Student: A tryptophan sits in a loop at the binding site of this bacterial acetyltransferase. What does such a site want from a minibinder?

The target is: MARLVIFGAGDIARLAHFYFRTDSSYEVVAFVVDPEFRTGDTFDGLPLVDTSALARHFPPDTHALFVAMSYQRMNRVRADKYRRMKEGGYTLASYISSRCTYLSEQAPGDNCLILEDNTIQPFVTIGNDVTLWSGNHIGHDSTIEDHCFISSHVVVSGHVRVRSYCFIGVNATLRNGIEIAPATLVGAGAVVMKSTREKEVYLADRAKPFAKNSDQIEP

The starting binder is: DELEEEFKKAAKKIRKAGEKRLKRLKKKHEKAIEESEDEEEKEELRKEYEERVKRIKEYTEDFIGAAYISIYFGGDDSQHNDPLKLVDRNLN

The predicted pose of the binder on its target:
């Protein structure tokens, strides 16, 4: 059983520990954070070390690593840690849920977190350091590039290219055949019908209260 | 609006957590300086301290930015998580 160290000590790290422990061939043996964030000797029942002690206690020739961070600065904080850990010689693990319907013959890159109930259709390419939360549909012939974070219940239609560093919010829809340019932020529930330009932000209209209460509505 | 109030509360909590981390780092730094007898070592300790203070401040603002995205753009609720909360949960 290959040994795994998780970078991070937040909720994503605790979730990654659960998924890797219960649904992978890895043995999670420790957590690591930067020195200024180390608050004790343990996290989630395992040893917690800082980055200055990482290579000595958990050398890269015998341990894989997973960077368990979210989407701060449009994924750039996670991407920086990803790069630094690779530069330190670590193999970066990916997690693909056993409850994912993975129909592409191309494996995803490294440091991916692909949770349950994702449908990955044929001819999909998924790059490095990609997070797919629960329940997404990734349509045939689509590409998800490096350092993207896709939330839950997103529909990526066929022949869509999601470029690097994008954030796609819960329940968004991306029309067939479009390109989502690098660092685009698509907000929850947005329906994107045209290709985007770099760093654009898309918002859906928020729901508004109706004038009547629910007991005042009759068919 | 209610989303603005939610964000302000989250940002305030994240800043407080960052401030607690800076206070602990400061105490650790002052103890290390006090225990050192070498001025060259003390200078290295000061440089490390300044860098770590900068990183904590940067991470604090980064977590505030992530909270903004989560609240206004619909990230998963688990995306609000902040490693600084672990300090508040470690009861004596």
């Amino acid at each position: 059983m290959a040994r795994l160290v998780i970078f991070g000590a937040g909720d994503i790290a605790r979730l990654a520990h659960f998924y890797f422990r219960t649904d992978s061939s890895y043995e999670v043996v420790a957590f690591v954070v930067d020195p200024e964030f180390r608050t004790g000797d343990t996290f989630d029942g395992l040893p917690l070390v800082d980055t200055s002690a990482l290579a000595r206690h958990f050398p890269p020739d015998t341990h894989a690593l997973f960077v368990a961070m979210s989407y701060q600065r449009m994924n750039r904080v996670r991407a920086d840690k990803y790069r630094r850990m690779k530069e330190g010689g670590y193999t970066l693990a990916s997690y693909i849920s056993s409850r994912c319907t993975y129909l592409s013959e191309q494996a995803p890159g490294d440091n991916c977190l692909i949770l349950e109930d994702n449908t990955i259709q044929p001819f999909v390419t998924i790059g490095n350091d990609v997070t797919l939360w629960s329940g997404n549909h990734i349509g045939h012939d689509s590409t998800i590039e490096d350092h993207c974070f896709i939330s839950s219940h997103v529909v990526v239609s066929g022949h869509v290219r999601v470029r690097s560093y994008c954030f796609i919010g819960v329940n968004a829809t991306l029309r067939n055949g479009i390109e989502i340019a690098p660092a685009t932020l698509v907000g929850a529930g947005a329906v994107v019908m045209k290709s985007t330009r770099e760093k654009e932000v898309y918002l859906a209209d928020r729901a508004k209260p109706f004038a009547k209460n629910s007991d005042q509505i009759e068919p | 609006d209610e989303l603005e109030e939610e964000f302000k509360k989250a940002a305030k909590k994240i800043r407080k957590a960052g401030e607690k981390r800076l206070k602990r780092l400061k105490k650790k730094h002052e103890k290390a300086i006090e225990e050192s007898e070498d001025e060259e070592e003390k200078e290295e300790l000061r440089k490390e301290y300044e860098e770590r203070v900068k990183r904590i401040k940067e991470y604090t603002e980064d977590f505030i930015g992530a909270a903004y995205i989560s609240i206004y753009f619909g990230g998963d609720d688990s995306q609000h998580n902040d490693p600084l909360k672990l300090v508040d949960r470690n009861l004596n």

Tutor: We can follow edits to the binder, comparing each design with its parent, the best so far. All structures and all gains, losses or ties in binding are computed, not measured.

Student: In helix 2, binder Y59 hydrogen-bonds to target D34 and rests against target F37. What does Y59F do?

Tutor: Predicted binding is unchanged, so the parent stays. The ring still meets F37, suggesting that the lost hydrogen bond adds little.

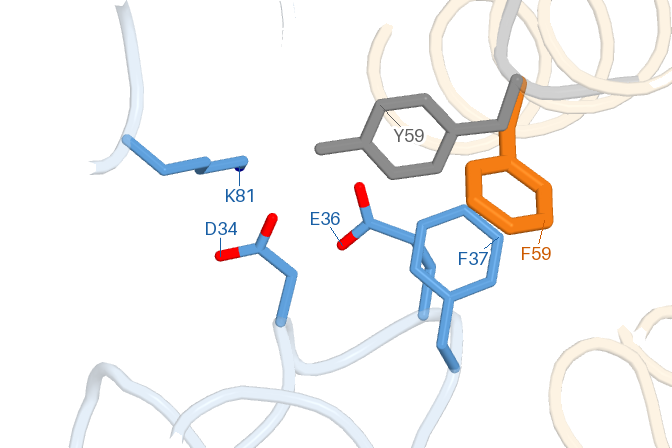
Y59F near target D34 and F37, with the old side chain gray, the new one orange and target residues blue. Only one of the repeated predictions is pictured each time, with dashes for its possible hydrogen bonds; some don't hold up in repeat predictions, and the text doesn't count them.

Student: What about I69D? That helix 2 isoleucine nestles against target Y71, F167 and L185.

Tutor: It is predicted to destabilize the complex and is dropped. No reliable pose emerges, but burying a charge among these hydrophobic groups is probably costly.

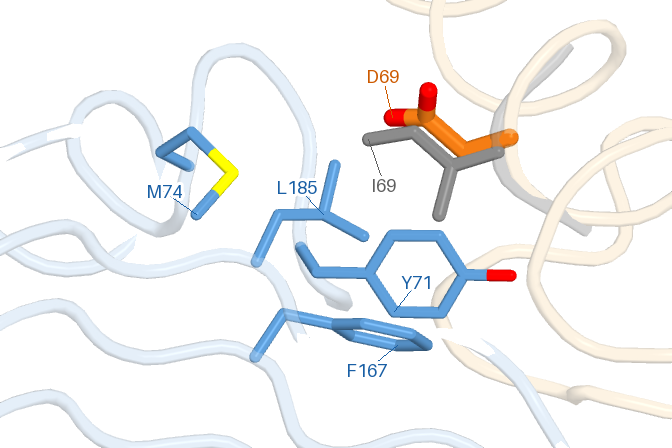
I69D laid onto the parent's pose, near target Y71, F167 and L185.

Student: Suppose D1E, Y59F and D62L come together. The binder's terminal D1 forms a salt bridge with target R206, and its D62, in helix 2, contacts target Q72 and R73.

Tutor: Predicted affinity is lower, so none is kept. The pose is uncertain. Since Y59F alone is tolerated, suspicion falls on the other edits or the combination.

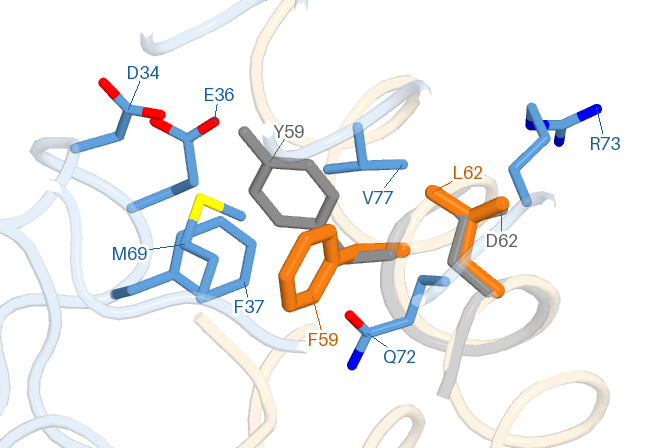
D62L and Y59F near target F37, Q72 and R73.

Student: And G75L, D76V and P83Y? In the binder's loop, G75 grazes target Y71, S151, F167 and V170, while D76 leans on that tryptophan, target W133. P83, in helix 3, has no consistent partner.

Tutor: This design underperforms in silico and is set aside. It cannot be placed reliably. Hydrophobic bulk may distort the loop, though no single edit can be blamed.

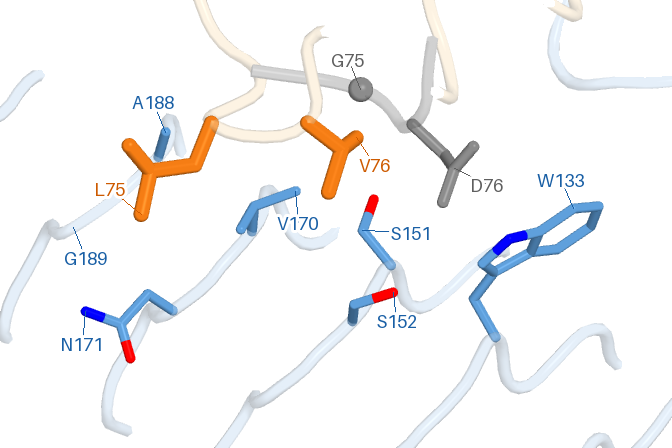
D76V and G75L laid onto the parent's pose, near target W133, S151 and V170.

Student: Binder R55, in helix 2, lies against target E36 in a salt bridge. How does R55S fare?

Tutor: Predicted binding is stronger, making this the parent. Serine keeps the contact and hydrogen-bonds to E36, while binder D77 gains packing and a hydrogen bond with target Y71. The shorter side chain may let the binder settle differently.

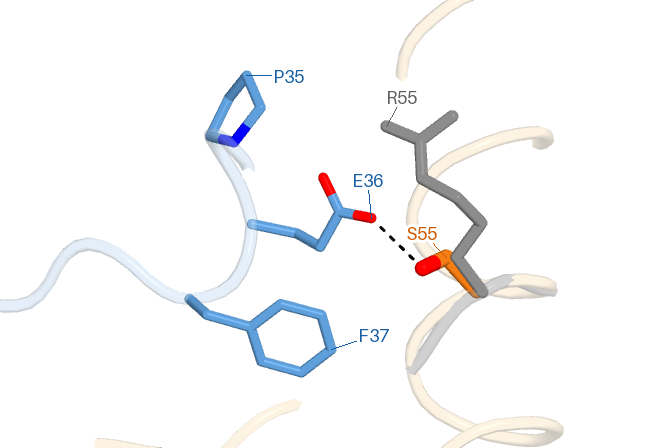
R55S beside target P35, E36 and F37.

Student: What of R21L with D76E? R21, in helix 1, skims target E36, F37 and T39. D76 contacts target W133, S151 and V170, with a backbone hydrogen bond to W133 and a hydrogen bond to target S152.

Tutor: The pair is predicted to stabilize the complex, and both carry forward. L21 packs against F37, while E76 lies against W133, S151, S152 and V170 without those hydrogen bonds. Better packing at either position could be responsible.

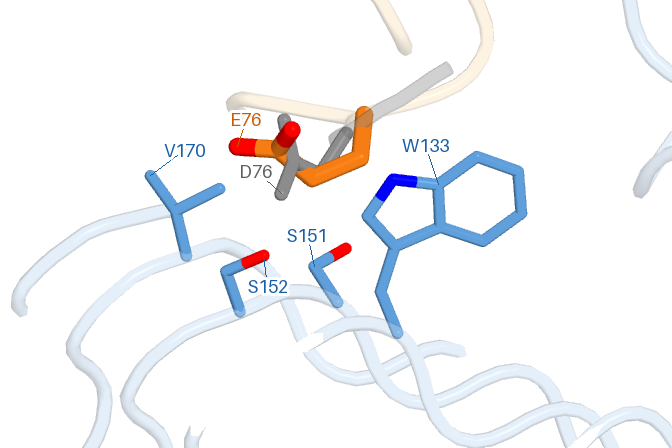
D76E among target W133, S151, S152 and V170.

Student: Then Y59L, G75N and E76I? Binder Y59 touches target F37, G75 brushes target Y71, S151 and F167, and E76 sits as you describe.

Tutor: Predicted binding is far weaker, and the parent stands. There is no trustworthy pose. Losing the aromatic ring, the glycine's flexibility or the acidic group could each contribute.

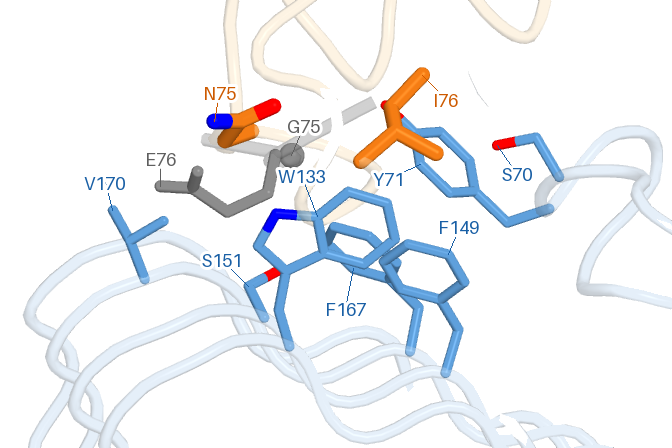
E76I and G75N laid onto the parent's pose, near target Y71, W133 and S151.

Student: Binder Y72, in helix 2, lightly touches target L203 and R206. What happens with Y72A?

Tutor: Predicted binding is reduced, so tyrosine stays. Alanine grazes the same residues, but binder R24 and S78 lose hydrogen bonds to target R38 and D11, and binder D77 loses packing against target Y71. The ring may help position the binder indirectly.

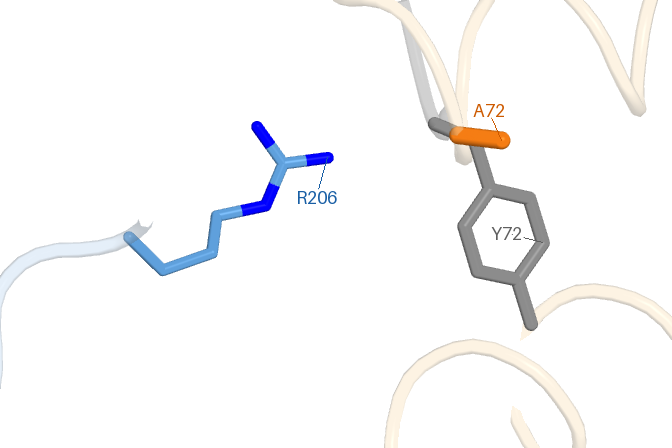
Y72A near target R206.

Student: And A66D, where helix 2 meets target Y71 and Q72?

Tutor: Predicted affinity is much lower, and alanine is retained. Aspartate keeps both contacts and hydrogen-bonds to target S70, while binder R24 loses its bond to target R38. The new bond probably cannot repay stripping water from a charge in close quarters.

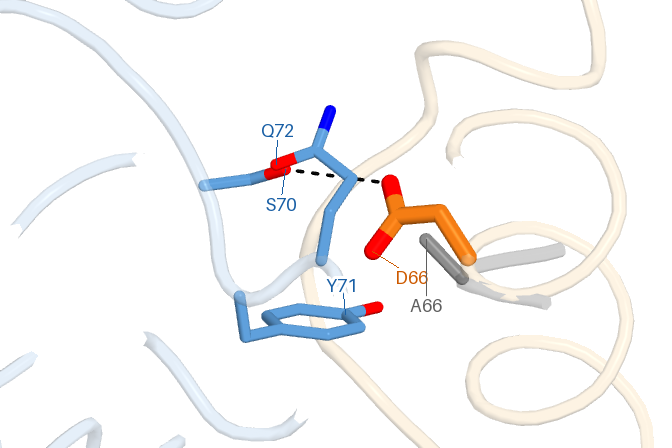
A66D beside target S70, Y71 and Q72.

Student: On the same helix, F63 also rests on target Q72. What does F63S do?

Tutor: It outperforms the parent in silico and replaces it. Serine hydrogen-bonds to Q72, and binder Y59 now bonds to Q72 too, packing against it and target V77. Although binder E76 and D77 lose some contacts, a small polar residue seems to suit the glutamine and make room for Y59.

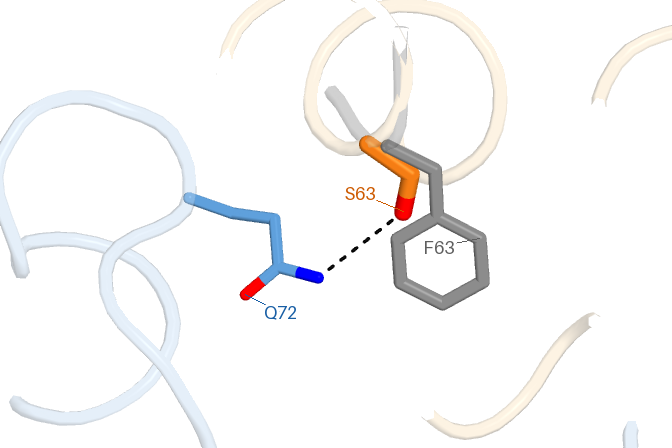
F63S beside target Q72.

Student: In the binder's loop, Q79 contacts target Y71 and makes a backbone hydrogen bond to target S70. How about Q79W?

Tutor: Predicted affinity is about the same, and the edit is not adopted. Tryptophan finds no lasting contact, so the glutamine's interactions appear dispensable.

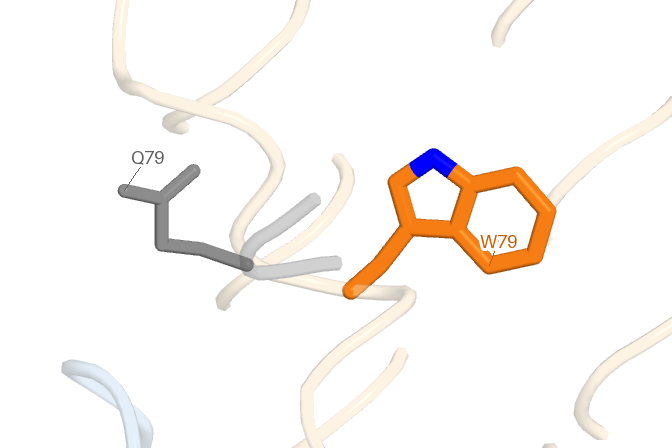
Q79W with the parent laid onto the new pose and no target residue close enough to draw.

Student: Binder L91, in helix 3, just reaches target T39. What about L91F?

Tutor: The designs tie in silico, so leucine remains. Phenylalanine has no regular partner, as might be expected at the interface's edge.

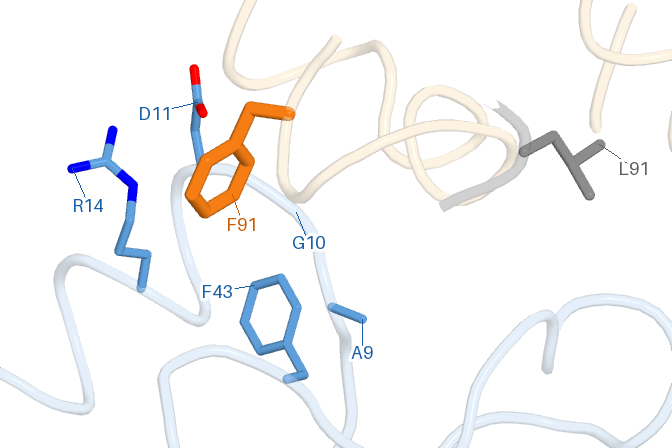
L91F with the parent laid onto the new pose, showing target D11, R14 and F43.

Student: Consider V53A, D77G and K85S. V53 in helix 2 and D77 in the loop currently lack stable target contacts, while K85 in helix 3 forms a salt bridge with target D11.

Tutor: Predicted binding is improved, and all three join the parent. A53 and S85 make no persistent contact, and G77 brushes target I12 and W133. Binder E76 regains packing against target S152, while binder S70 loses a hydrogen bond to target Y71. These contacts don't clearly explain the gain or single out an edit.

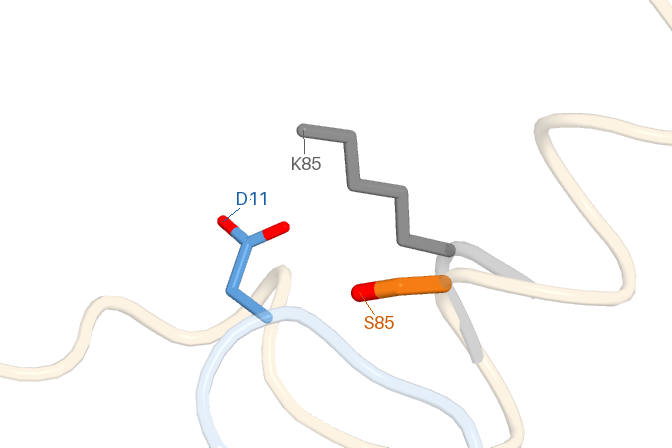
K85S near target D11.

Student: What does D82E do? That loop aspartate skims target G10, D11 and Q72.

Tutor: Predicted binding holds level, so the parent stays. Glutamate packs against G10 and D11 and hydrogen-bonds to D11's backbone, but repulsion between the two acids may cancel the benefit.

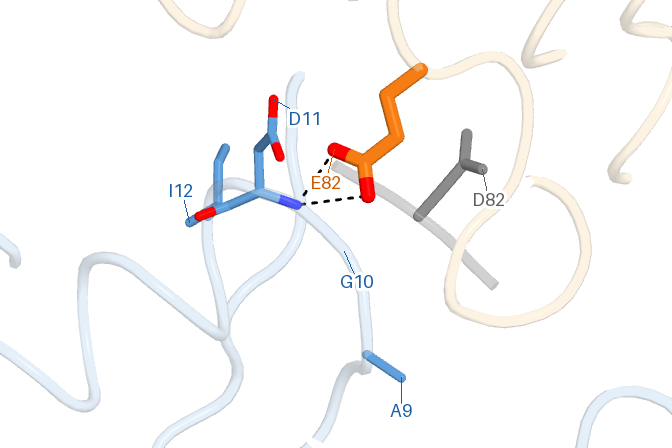
D82E with the parent laid onto the new pose, near target G10 and D11.

Student: In helix 1, binder R24 hydrogen-bonds to target R38's backbone and lies against target T39. And R24L?

Tutor: It performs much like the parent in silico and is not kept. Leucine only grazes T39, and binder R89 no longer sits close to the like-charged target R14, perhaps offsetting the lost bond.

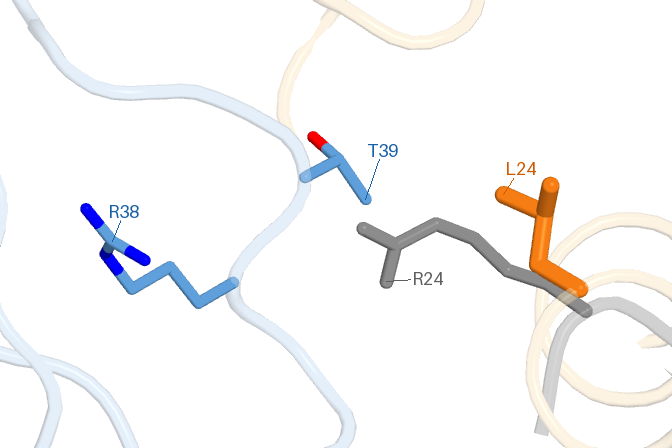
R24L beside target R38 and T39.

Student: How about L84H, where helix 3 brushes target F37?

Tutor: Predicted affinity is similar, and the parent is retained. Histidine makes no sustained contact. Binder L86 loses packing against target A9 and binder N90 its hydrogen bond to target T39, apparently at little cost.

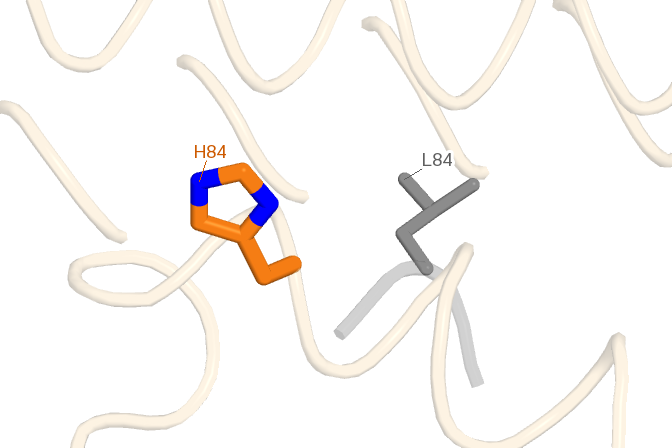
L84H with the parent laid onto the new pose and no target residue within drawing range.

Student: Which design comes out best?

Tutor: The one carrying R21L, V53A, R55S, F63S, D76E, D77G and K85S. Its predicted binding is far stronger than the start's, and its interface is modelled confidently.

Its sequence is: DELEEEFKKAAKKIRKAGEKLLKRLKKKHEKAIEESEDEEEKEELRKEYEERAKSIKEYTEDSIGAAYISIYFGGEGSQHNDPLSLVDRNLN

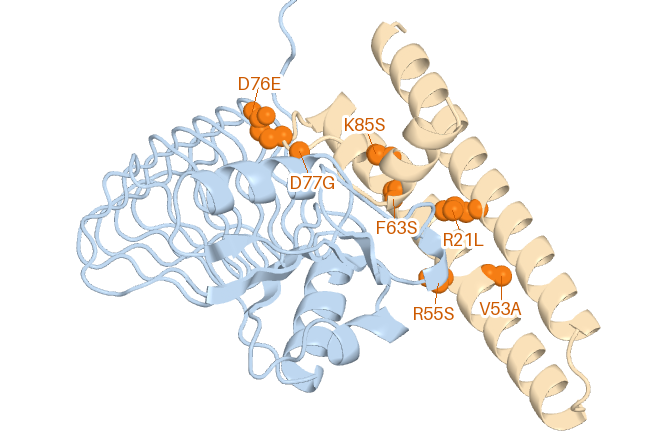
The whole final complex, with the target pale blue, the binder pale orange and side chains that differ from the start as orange spheres.

Student: So what does this target want?

Tutor: The predictions favor hydrophobic I69 against target Y71, F167 and L185, small A66 beside target Y71 and Q72, and serines at binder positions 55 and 63 to hydrogen-bond with target E36 and Q72. They also favor keeping binder Y72, despite its light contact.

With less direct support, they favor binder L21 and an aromatic ring at 59 against target F37, and a glycine-rich loop presenting E76 to target W133 and S152. Binder F73 and G74, never edited, make backbone hydrogen bonds to target A188 and V170, with F73 covering target L185, V201 and L203.

They disfavor aspartate at 66 or 69, and enlarging G75 while making 76 hydrophobic, though those loop changes appear only alongside other edits.